Designing a minibinder against a putative 3-methyladenine DNA glycosylase

Our target is a bacterial protein annotated as a putative 3-methyladenine DNA glycosylase. Its sequence is: MIFKKLDKSFYVRGDTVKIARELLGKYLMTDIDGKGLTGGKIVETEAYLGAIDKASHGYGNKKTERNKNLYKEGGYSYVYFIYGMYYLFNVVTGKENFADAVLIRAIEPEIGIDIMLERRNKNLKIKNKENTKRITSGPGLLTVALGINLKHNGIPICEQNILKNKGEKDGSLEIWLEDRNINIGEDLIISTPRIGVDYAAEHAKLPYRFKIKDNGWASR

The site combines a patch of hydrophobic and aromatic side chains with nearby arginines. We approach it with a helical minibinder of 66 residues, which starts as: ATFGQRAYALRMILEEHGDDEDLKEAIDIMESMESEEEKEAQFEKLMEEMKKILGDSEKFQILLKM

Folding the sequences together gives this model.
């Protein structure tokens, strides 16, 4: 079965909170290093509202070498390496020169689980679904499992953003999102403050973390 | 590094090591405290317990230096 990749029109919308909610139930997919497909259902997201958001890397329209890809138009990745420890994957949203983005915090793994386990390089025994919960249950874990690192910072994640002047007209995405016709009802979306943003003062309380209710792959 | 950054790094390390739900709950309780002195005291207690378990972890050693 072939599923529809989210196109550019999905990402370039200006309501990043709405996008962060709508990403629940979409699939995050990778095809990296010739290892085959890996991916799963997005179950936890956080919205960052750019210039107006004290929790955003783009607060006050600050531009640095680290955050420059936040200012691309929607449909590109923003990946950064936090504390020298973990890669974090963000979906850039909105128009060019707006630093809005959505952090993907957890997925429910489904495709390429053996590949993801190998990347995690862990002594996990696959006994049942509960023993695989940690493989992608965290923003720094899912990137390892999916093979995402700094090489994937600022790359297209929709077909419309693939550069055509390189003669790679049939070039393939390494990272993309799919609509698999899973609709998460509003009553099943839990909204909370974002994790780890105490430095954002009054914005630390904004309810911009979204997760699927009662899903064991999402954080508490 | 700020307290918040160190606490977030600790949470991410605990997520990777598949650890004790009691430790994760302790972090949540710590982050909900109103007093910065109480938060820091509780954080240092958690760091000492984690040092016994994860002293050899490269990422934990990075956290200790933050």
């Amino acid at each position: 079965m072939i599923f529809k990749k989210l196109d550019k029109s999905f990402y370039v919308r200006g309501d990043t909170v709405k996008i962060a909610r709508e990403l629940l139930g979409k699939y995050l997919m990778t095809d990296i290093d010739g290892k085959g497909l890996t991916g799963g259902k997005i179950v936890e997201t956080e919205a960052y509202l750019g210039a107006i958001d004290k929790a955003s890397h783009g607060y006050g329209n600050k531009k640095t070498e680290r955050n420059k890809n936040l200012y691309k138009e929607g449909g590109y990745s923003y990946v950064y390496f936090i504390y020298g420890m973990y890669y974090l994957f963000n979906v850039v949203t909105g128009k060019e020169n707006f630093a809005d983005a959505v952090l993907i915090r957890a997925i429910e793994p489904e495709i390429g689980i053996d590949i993801m386990l190998e990347r995690r390089n862990k002594n996990l025994k696959i006994k049942n679904k509960e023993n695989t919960k940690r493989i992608t249950s965290g923003p720094g874990l899912l990137t390892v499992a999916l093979g995402i690192n700094l090489k994937h910072n600022g790359i297209p994640i929709c077909e419309q953003n693939i550069l055509k002047n390189k003669g790679e007209k049939d070039g393939s995405l390494e990272i993309w999102l799919e609509d698999r016709n899973i609709n998460i009802g509003e009553d099943l979306i839990i909204s909370t403050p974002r994790i780890g943003v105490d430095y954002a003062a009054e914005h630390a309380k904004l309810p911009y973390r979204f997760k699927i209710k009662d899903n064991g792959w999402a954080s508490r | 590094a700020t307290f918040g950054q160190r606490a977030y790094a600790l949470r991410m390390i605990l997520e990777e090591h598949g650890d004790d739900e009691d430790l994760k709950e302790a972090i949540d309780i710590m982050e909900s405290m109103e007093s910065e002195e109480e938060k820091e005291a509780q954080f240092e207690k958690l760091m000492e317990e984690m040092k016994k378990i994860l002293g050899d972890s490269e990422k934990f050693q990075i956290l200790l230096k933050m």

Nothing here has been measured in a binding experiment; structures and outcomes alike are computed predictions.

In the starting model, the binder's first helix supplies most of the interface. Its Gln5, Ala9, Met12 and Ile13 lie along a patch formed by target Ile82, Tyr83, Met85 and Tyr86, while its Tyr8 and Glu16 hydrogen-bond to target Arg105 and Tyr86, respectively. The fourth helix leans on the same patch, and the second offers acidic side chains to target Arg220.

1. We begin with Gln5 to Tyr and Leu63 to Tyr in the binder, and the mutant ranks worse than the starting design. Gln5 originally rests against target Tyr83, while Leu63, on the fourth helix, just grazes target Met85. With the tyrosines in place, the binder cannot be positioned reliably, so we have no new contacts to read. The rings may be too bulky, but we cannot say which is responsible, and we keep neither.

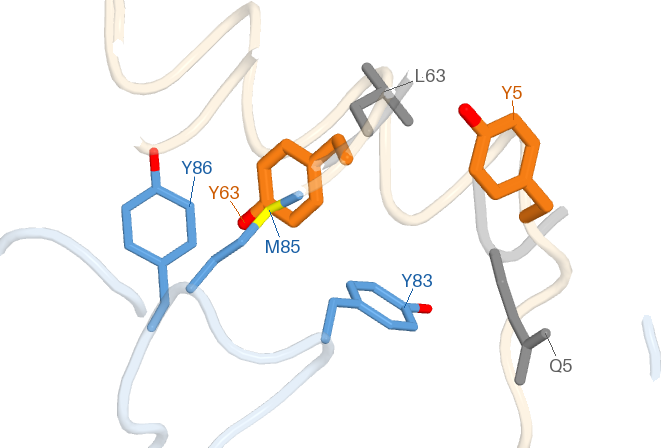
Gln5 to Tyr and Leu63 to Tyr, overlaid on the earlier pose near target Tyr83, Met85 and Tyr86, with old side chains gray, new ones orange and target residues blue. Each close-up shows one of several predicted models, with close polar atoms joined by dashes; the text goes by what most predictions agree on, which may be fewer bonds.

2. Glu16 to Leu with Glu21 to Asp scores below the starting design. Binder Glu16 hydrogen-bonds to target Tyr86 and lies against Leu141, and binder Glu21 forms a salt bridge with target Arg220. The mutant's placement is uncertain, but chemistry suggests possible costs: a leucine side chain cannot hydrogen-bond, and aspartate keeps the charge with less reach.

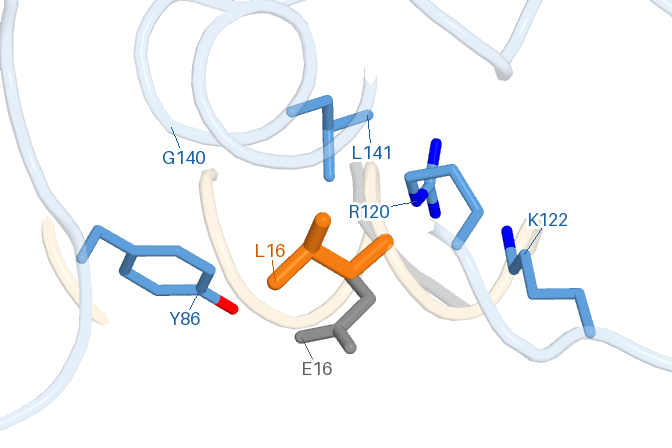
Glu16 to Leu, overlaid on the earlier pose, with target Tyr86, Arg120 and Leu141.

3. With the single replacement Gln5 to Glu, the binder is predicted to bind more tightly. Glu5 sits against target Tyr83 just as the similarly shaped glutamine does. Elsewhere, binder Glu31 comes near target Asp198, a pairing of like charges, so the contacts do not explain the gain. Extra negative charge may suit a site bordered by arginines. This becomes the best design so far.

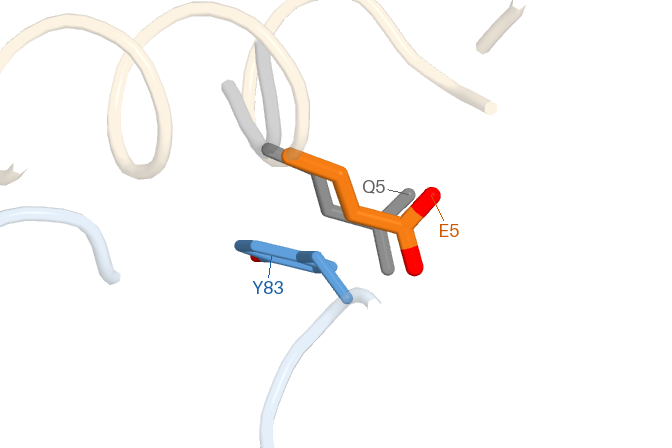
Gln5 to Glu beside target Tyr83.

4. Building on that, we take Glu31 to Tyr and Leu63 to Val, and the result ranks far worse. Binder Glu31 is the acid near target Asp198, and Leu63 only brushes target Met85. Removing an apparent repulsion sounds helpful, yet no dependable complex emerges, and the old contacts give no clear reason.

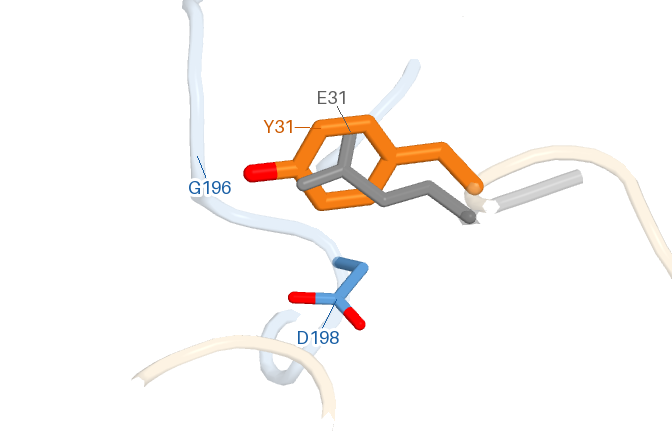
Glu31 to Tyr near target Gly196 and Asp198.

5. Lys59 to His, on its own, scores far below the best design so far. The lysine, on the binder's fourth helix, lies across target Met85 and Tyr86. Histidine is shorter, less flexible and usually neutral, but without a trustworthy model of the complex we cannot tell which difference matters in this background.

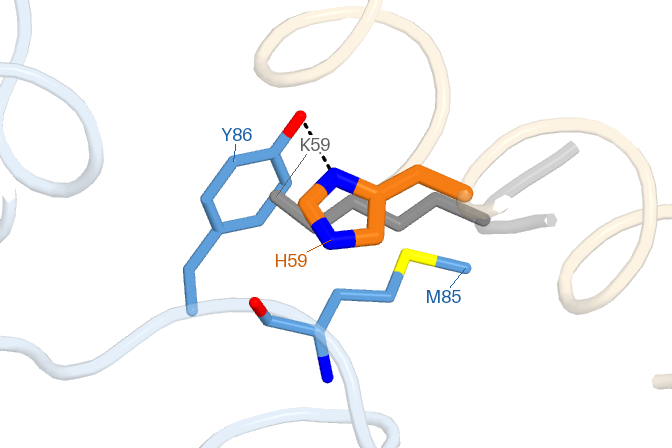
Lys59 to His with target Met85 and Tyr86.

6. Next come Ile13 to Val and Glu25 to Gln, and this mutant is predicted to bind much more weakly. In the best design so far, Ile13 touches target Met85 and Glu25 makes a salt bridge with target Arg220. The replacements look conservative, yet the binder no longer has a well-defined position. Trimming a hydrophobic contact, neutralizing a charge, or both could account for that.

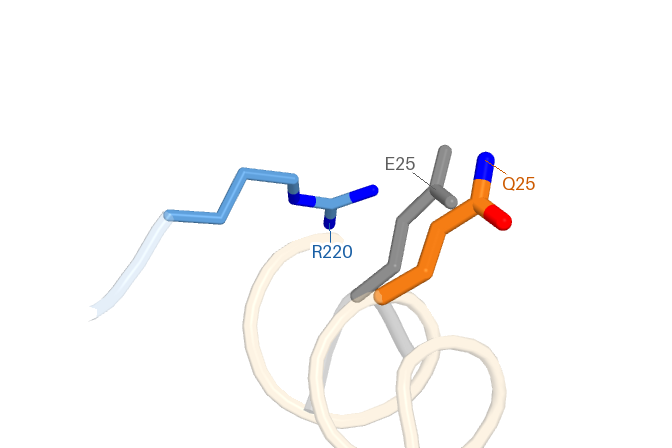
Glu25 to Gln, superimposed on the earlier pose, with target Arg220.

7. Pairing Glu15 to Tyr with Lys59 to Gln gives a mutant that ranks far worse. Binder Glu15 skims target Arg105, Arg134 and the loop around Gly138, while Lys59 covers target Met85 and Tyr86. An aromatic ring might crowd that loop, but the new arrangement is unresolved, and this mutant cannot separate the two effects.

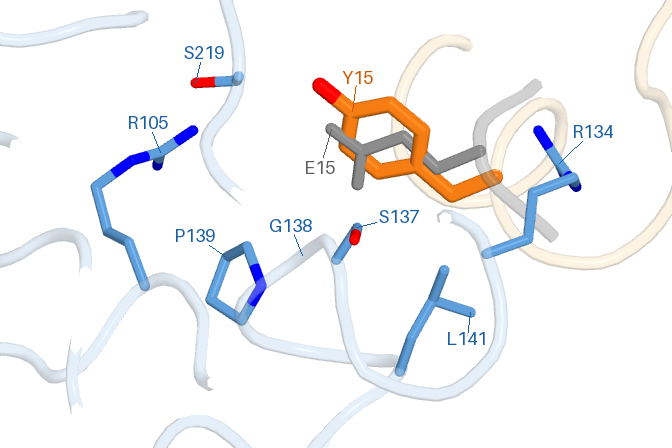
Glu15 to Tyr among target Arg105, Arg134, Ser137, Gly138 and Pro139.

8. The mutant carrying Glu16 to Trp and Lys59 to Asn scores far below the best design so far. Both original side chains meet target Tyr86, Glu16 through a hydrogen bond and Lys59 through packing. A bulky ring at one position and a short amide at the other plausibly disturb that grip, although the prediction is too uncertain to show how.

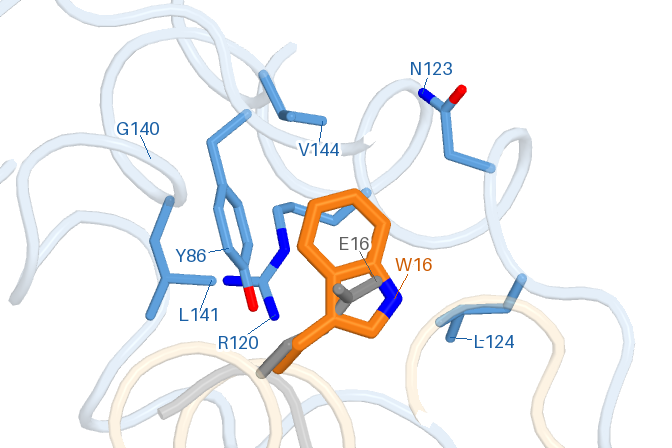
Glu16 to Trp with target Tyr86, Arg120, Leu124 and Leu141.

9. Now Lys59 to Gln appears alone, and the binder is predicted to bind far more weakly. Where lysine lies on target Met85 and Tyr86, glutamine leaves us without a credible bound structure. This replacement is damaging enough by itself, so mutant 7 tells us little about tyrosine at binder position 15.

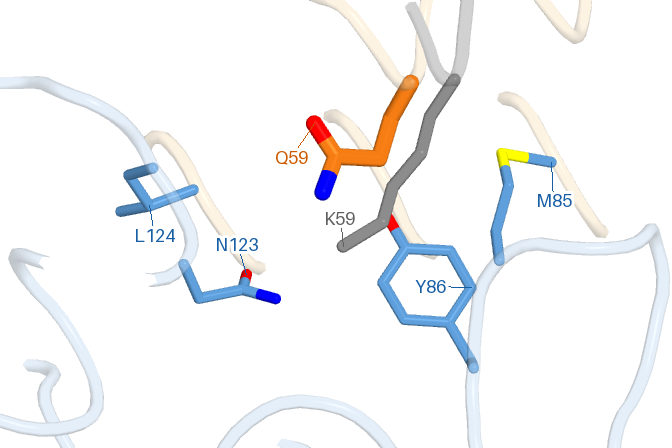
Lys59 to Gln near target Met85, Tyr86, Asn123 and Leu124.

10. Ile27 to Glu together with Lys59 to His ranks far better than the best design so far. Ile27 has no lasting contact with the target, whereas Glu27 lies against target Arg220 and forms a salt bridge with it. His59 keeps the packing on target Met85 and Tyr86, and adds hydrogen bonds to Tyr86 and the Met85 backbone. Elsewhere, binder Glu15 and Gly18 gain backbone hydrogen bonds with target Arg134, and binder Glu31 leaves target Asp198. There are apparent costs too: binder Glu21 loses its bridge to Arg220, and binder Arg11 approaches the similarly charged target Arg105. Recall that His59 alone fares badly in mutant 5, so adding Glu27 makes the difference, perhaps by anchoring an orientation in which histidine fits. We never see Glu27 alone, so we cannot say whether it needs the histidine. Both replacements go forward.

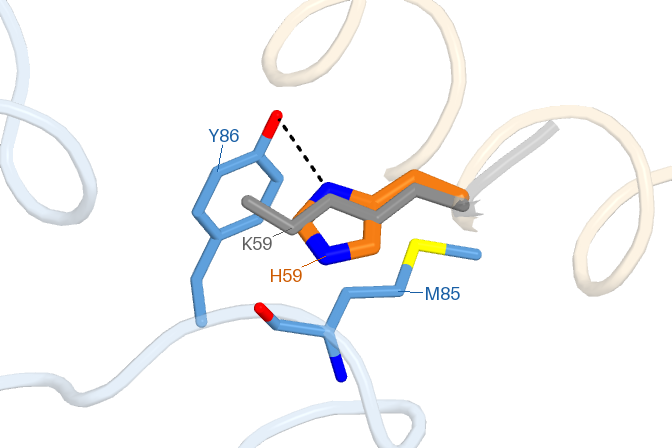
Lys59 to His beside target Met85 and Tyr86.

11. From this design, Glu15 to Ile plus Glu27 to His scores far below its parent. Binder Glu15 has the backbone hydrogen bond with target Arg134, and Glu27 the salt bridge with target Arg220. The mutant cannot be placed with confidence. That fits an anchoring role for Glu27, although isoleucine at position 15 may also contribute.

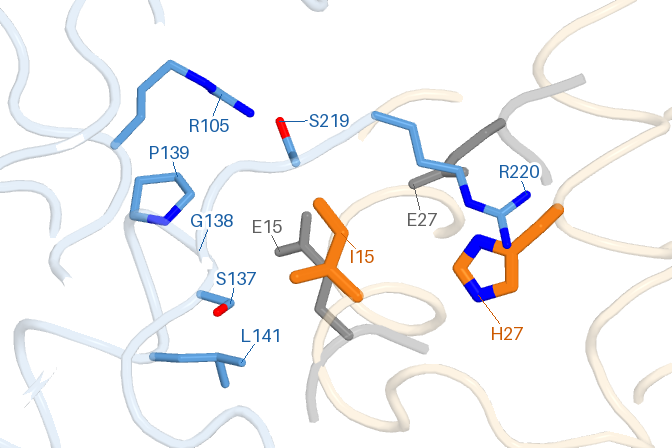
Glu15 to Ile and Glu27 to His, with target Arg105, Pro139 and Arg220.

12. With Met33 to Lys and Lys45 to Glu, the mutant is predicted to bind more tightly. Binder position 33 is in a loop and position 45 on the third helix, and neither steadily touches the target before or after. At the interface, binder His17 gains contact with target Ile126, while binder Tyr8 loses contact with target Ile82. The benefit is presumably indirect, through the binder's own fold or charge distribution, and we cannot assign it to either replacement. Both join the best design so far.

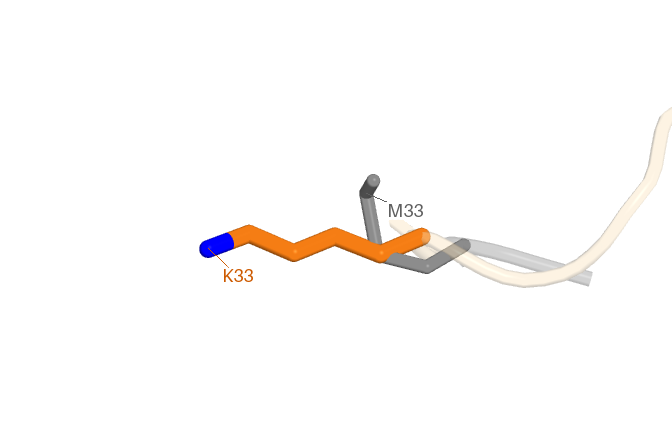
Met33 to Lys, with no target residue close enough to draw.

13. Ala9 to Val combined with Glu16 to Asp ranks worse. Val9 keeps alanine's contacts with target Tyr83 and Met85. Asp16 still hydrogen-bonds to target Tyr86 and touches Leu141; it gives up Leu124 but gains packing on Tyr86, a salt bridge with Arg120 and a backbone hydrogen bond with Asn131. Binder Glu31 also pairs with target Arg220. However, binder Tyr8 loses target Tyr83 and its hydrogen bond to Arg105, and binder Met12 loses target Ile82. The first helix may shift, sacrificing contacts worth more than those it gains.

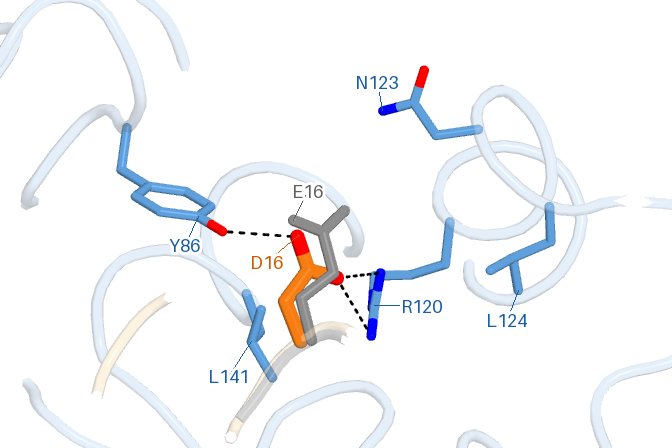
Glu16 to Asp with target Tyr86, Arg120, Leu124 and Leu141.

14. When we change Ala9 to Met and Leu63 to Glu, the mutant scores far below the best design so far. Binder Ala9 nestles against target Tyr83 and Met85, and Leu63 sits at the edge of that same methionine. No reliable complex is predicted. There may be little room at position 9, consistent with the valine mutant, or a charge may be unwelcome beside the hydrophobic patch.

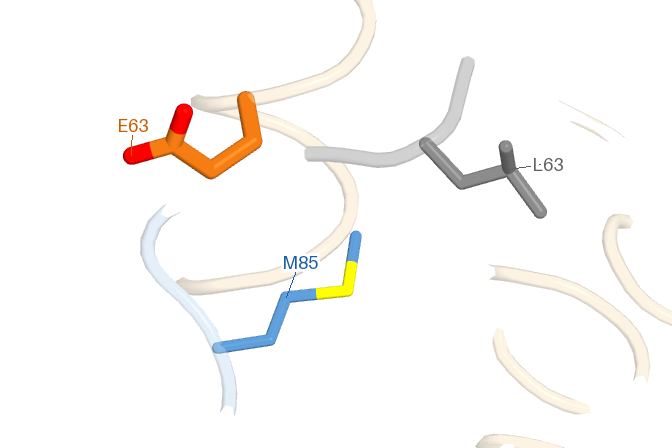
Leu63 to Glu, overlaid on the earlier pose, near target Met85.

15. A mutant with Glu16 to Gln and Asp20 to His is predicted to bind far more weakly. Gln16 retains the hydrogen bond to target Tyr86 and the contact with Leu141, trading packing on Leu124 for Tyr86. Binder Asp20 has salt bridges with target Lys133 and Arg134, whereas His20 scarcely reaches Glu130 and Arg134. Binder Leu23 also loses Arg134. A new bridge from binder Glu31 to target Arg220, and the separation of binder Arg11 from target Arg209, do not compensate. The lost salt bridges are a likely cause, though the charge at position 16 may matter too.

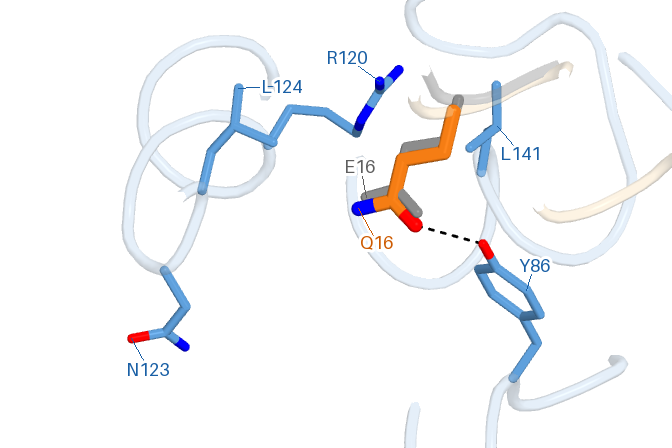
Glu16 to Gln among target Tyr86, Arg120, Leu124 and Leu141.

The best design overall is mutant 12, which ranks far better than the start and has a confidently predicted interface. It carries Gln5 to Glu, Ile27 to Glu, Met33 to Lys, Lys45 to Glu and Lys59 to His. Its sequence is: ATFGERAYALRMILEEHGDDEDLKEAEDIMESKESEEEKEAQFEELMEEMKKILGDSEHFQILLKM

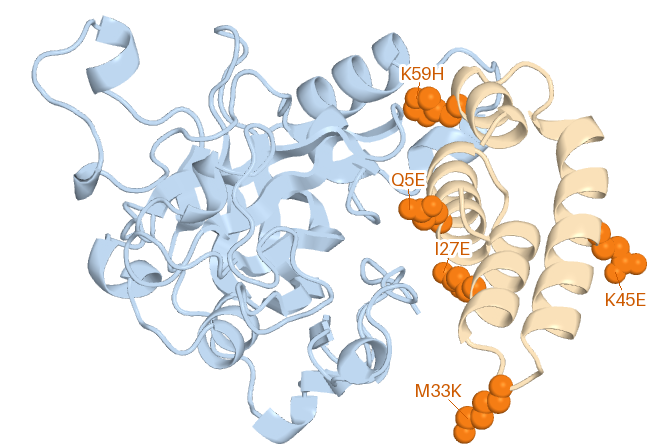
The final complex, with the target pale blue, the binder pale orange and side chains that differ from the start as orange spheres.

So what does this target want? The predictions favor a helix fitted closely to the target patch from Ile82 to Tyr86. On the binder, that means glutamate at position 5, a small Ala9, hydrophobic Met12 and Ile13, and Tyr8 and Glu16, which both pack and hydrogen-bond. Binder Ile62 and Met66 add hydrophobic cover from the fourth helix.

Around that patch, the predictions favor acids facing the target's basic residues: binder Asp20 toward Lys133 and Arg134, and binder Glu27 toward Arg220. Binder His59 suits target Met85 and Tyr86 when Glu27 accompanies it; without Glu27, lysine ranks far better there than histidine or glutamine.

They disfavor mutants that enlarge binder position 9, replace Glu16 or Leu63, or remove the acids facing those basic residues, although each of these warnings comes from paired replacements. And as position 59 shows, a side chain has to be judged together with the rest of the design.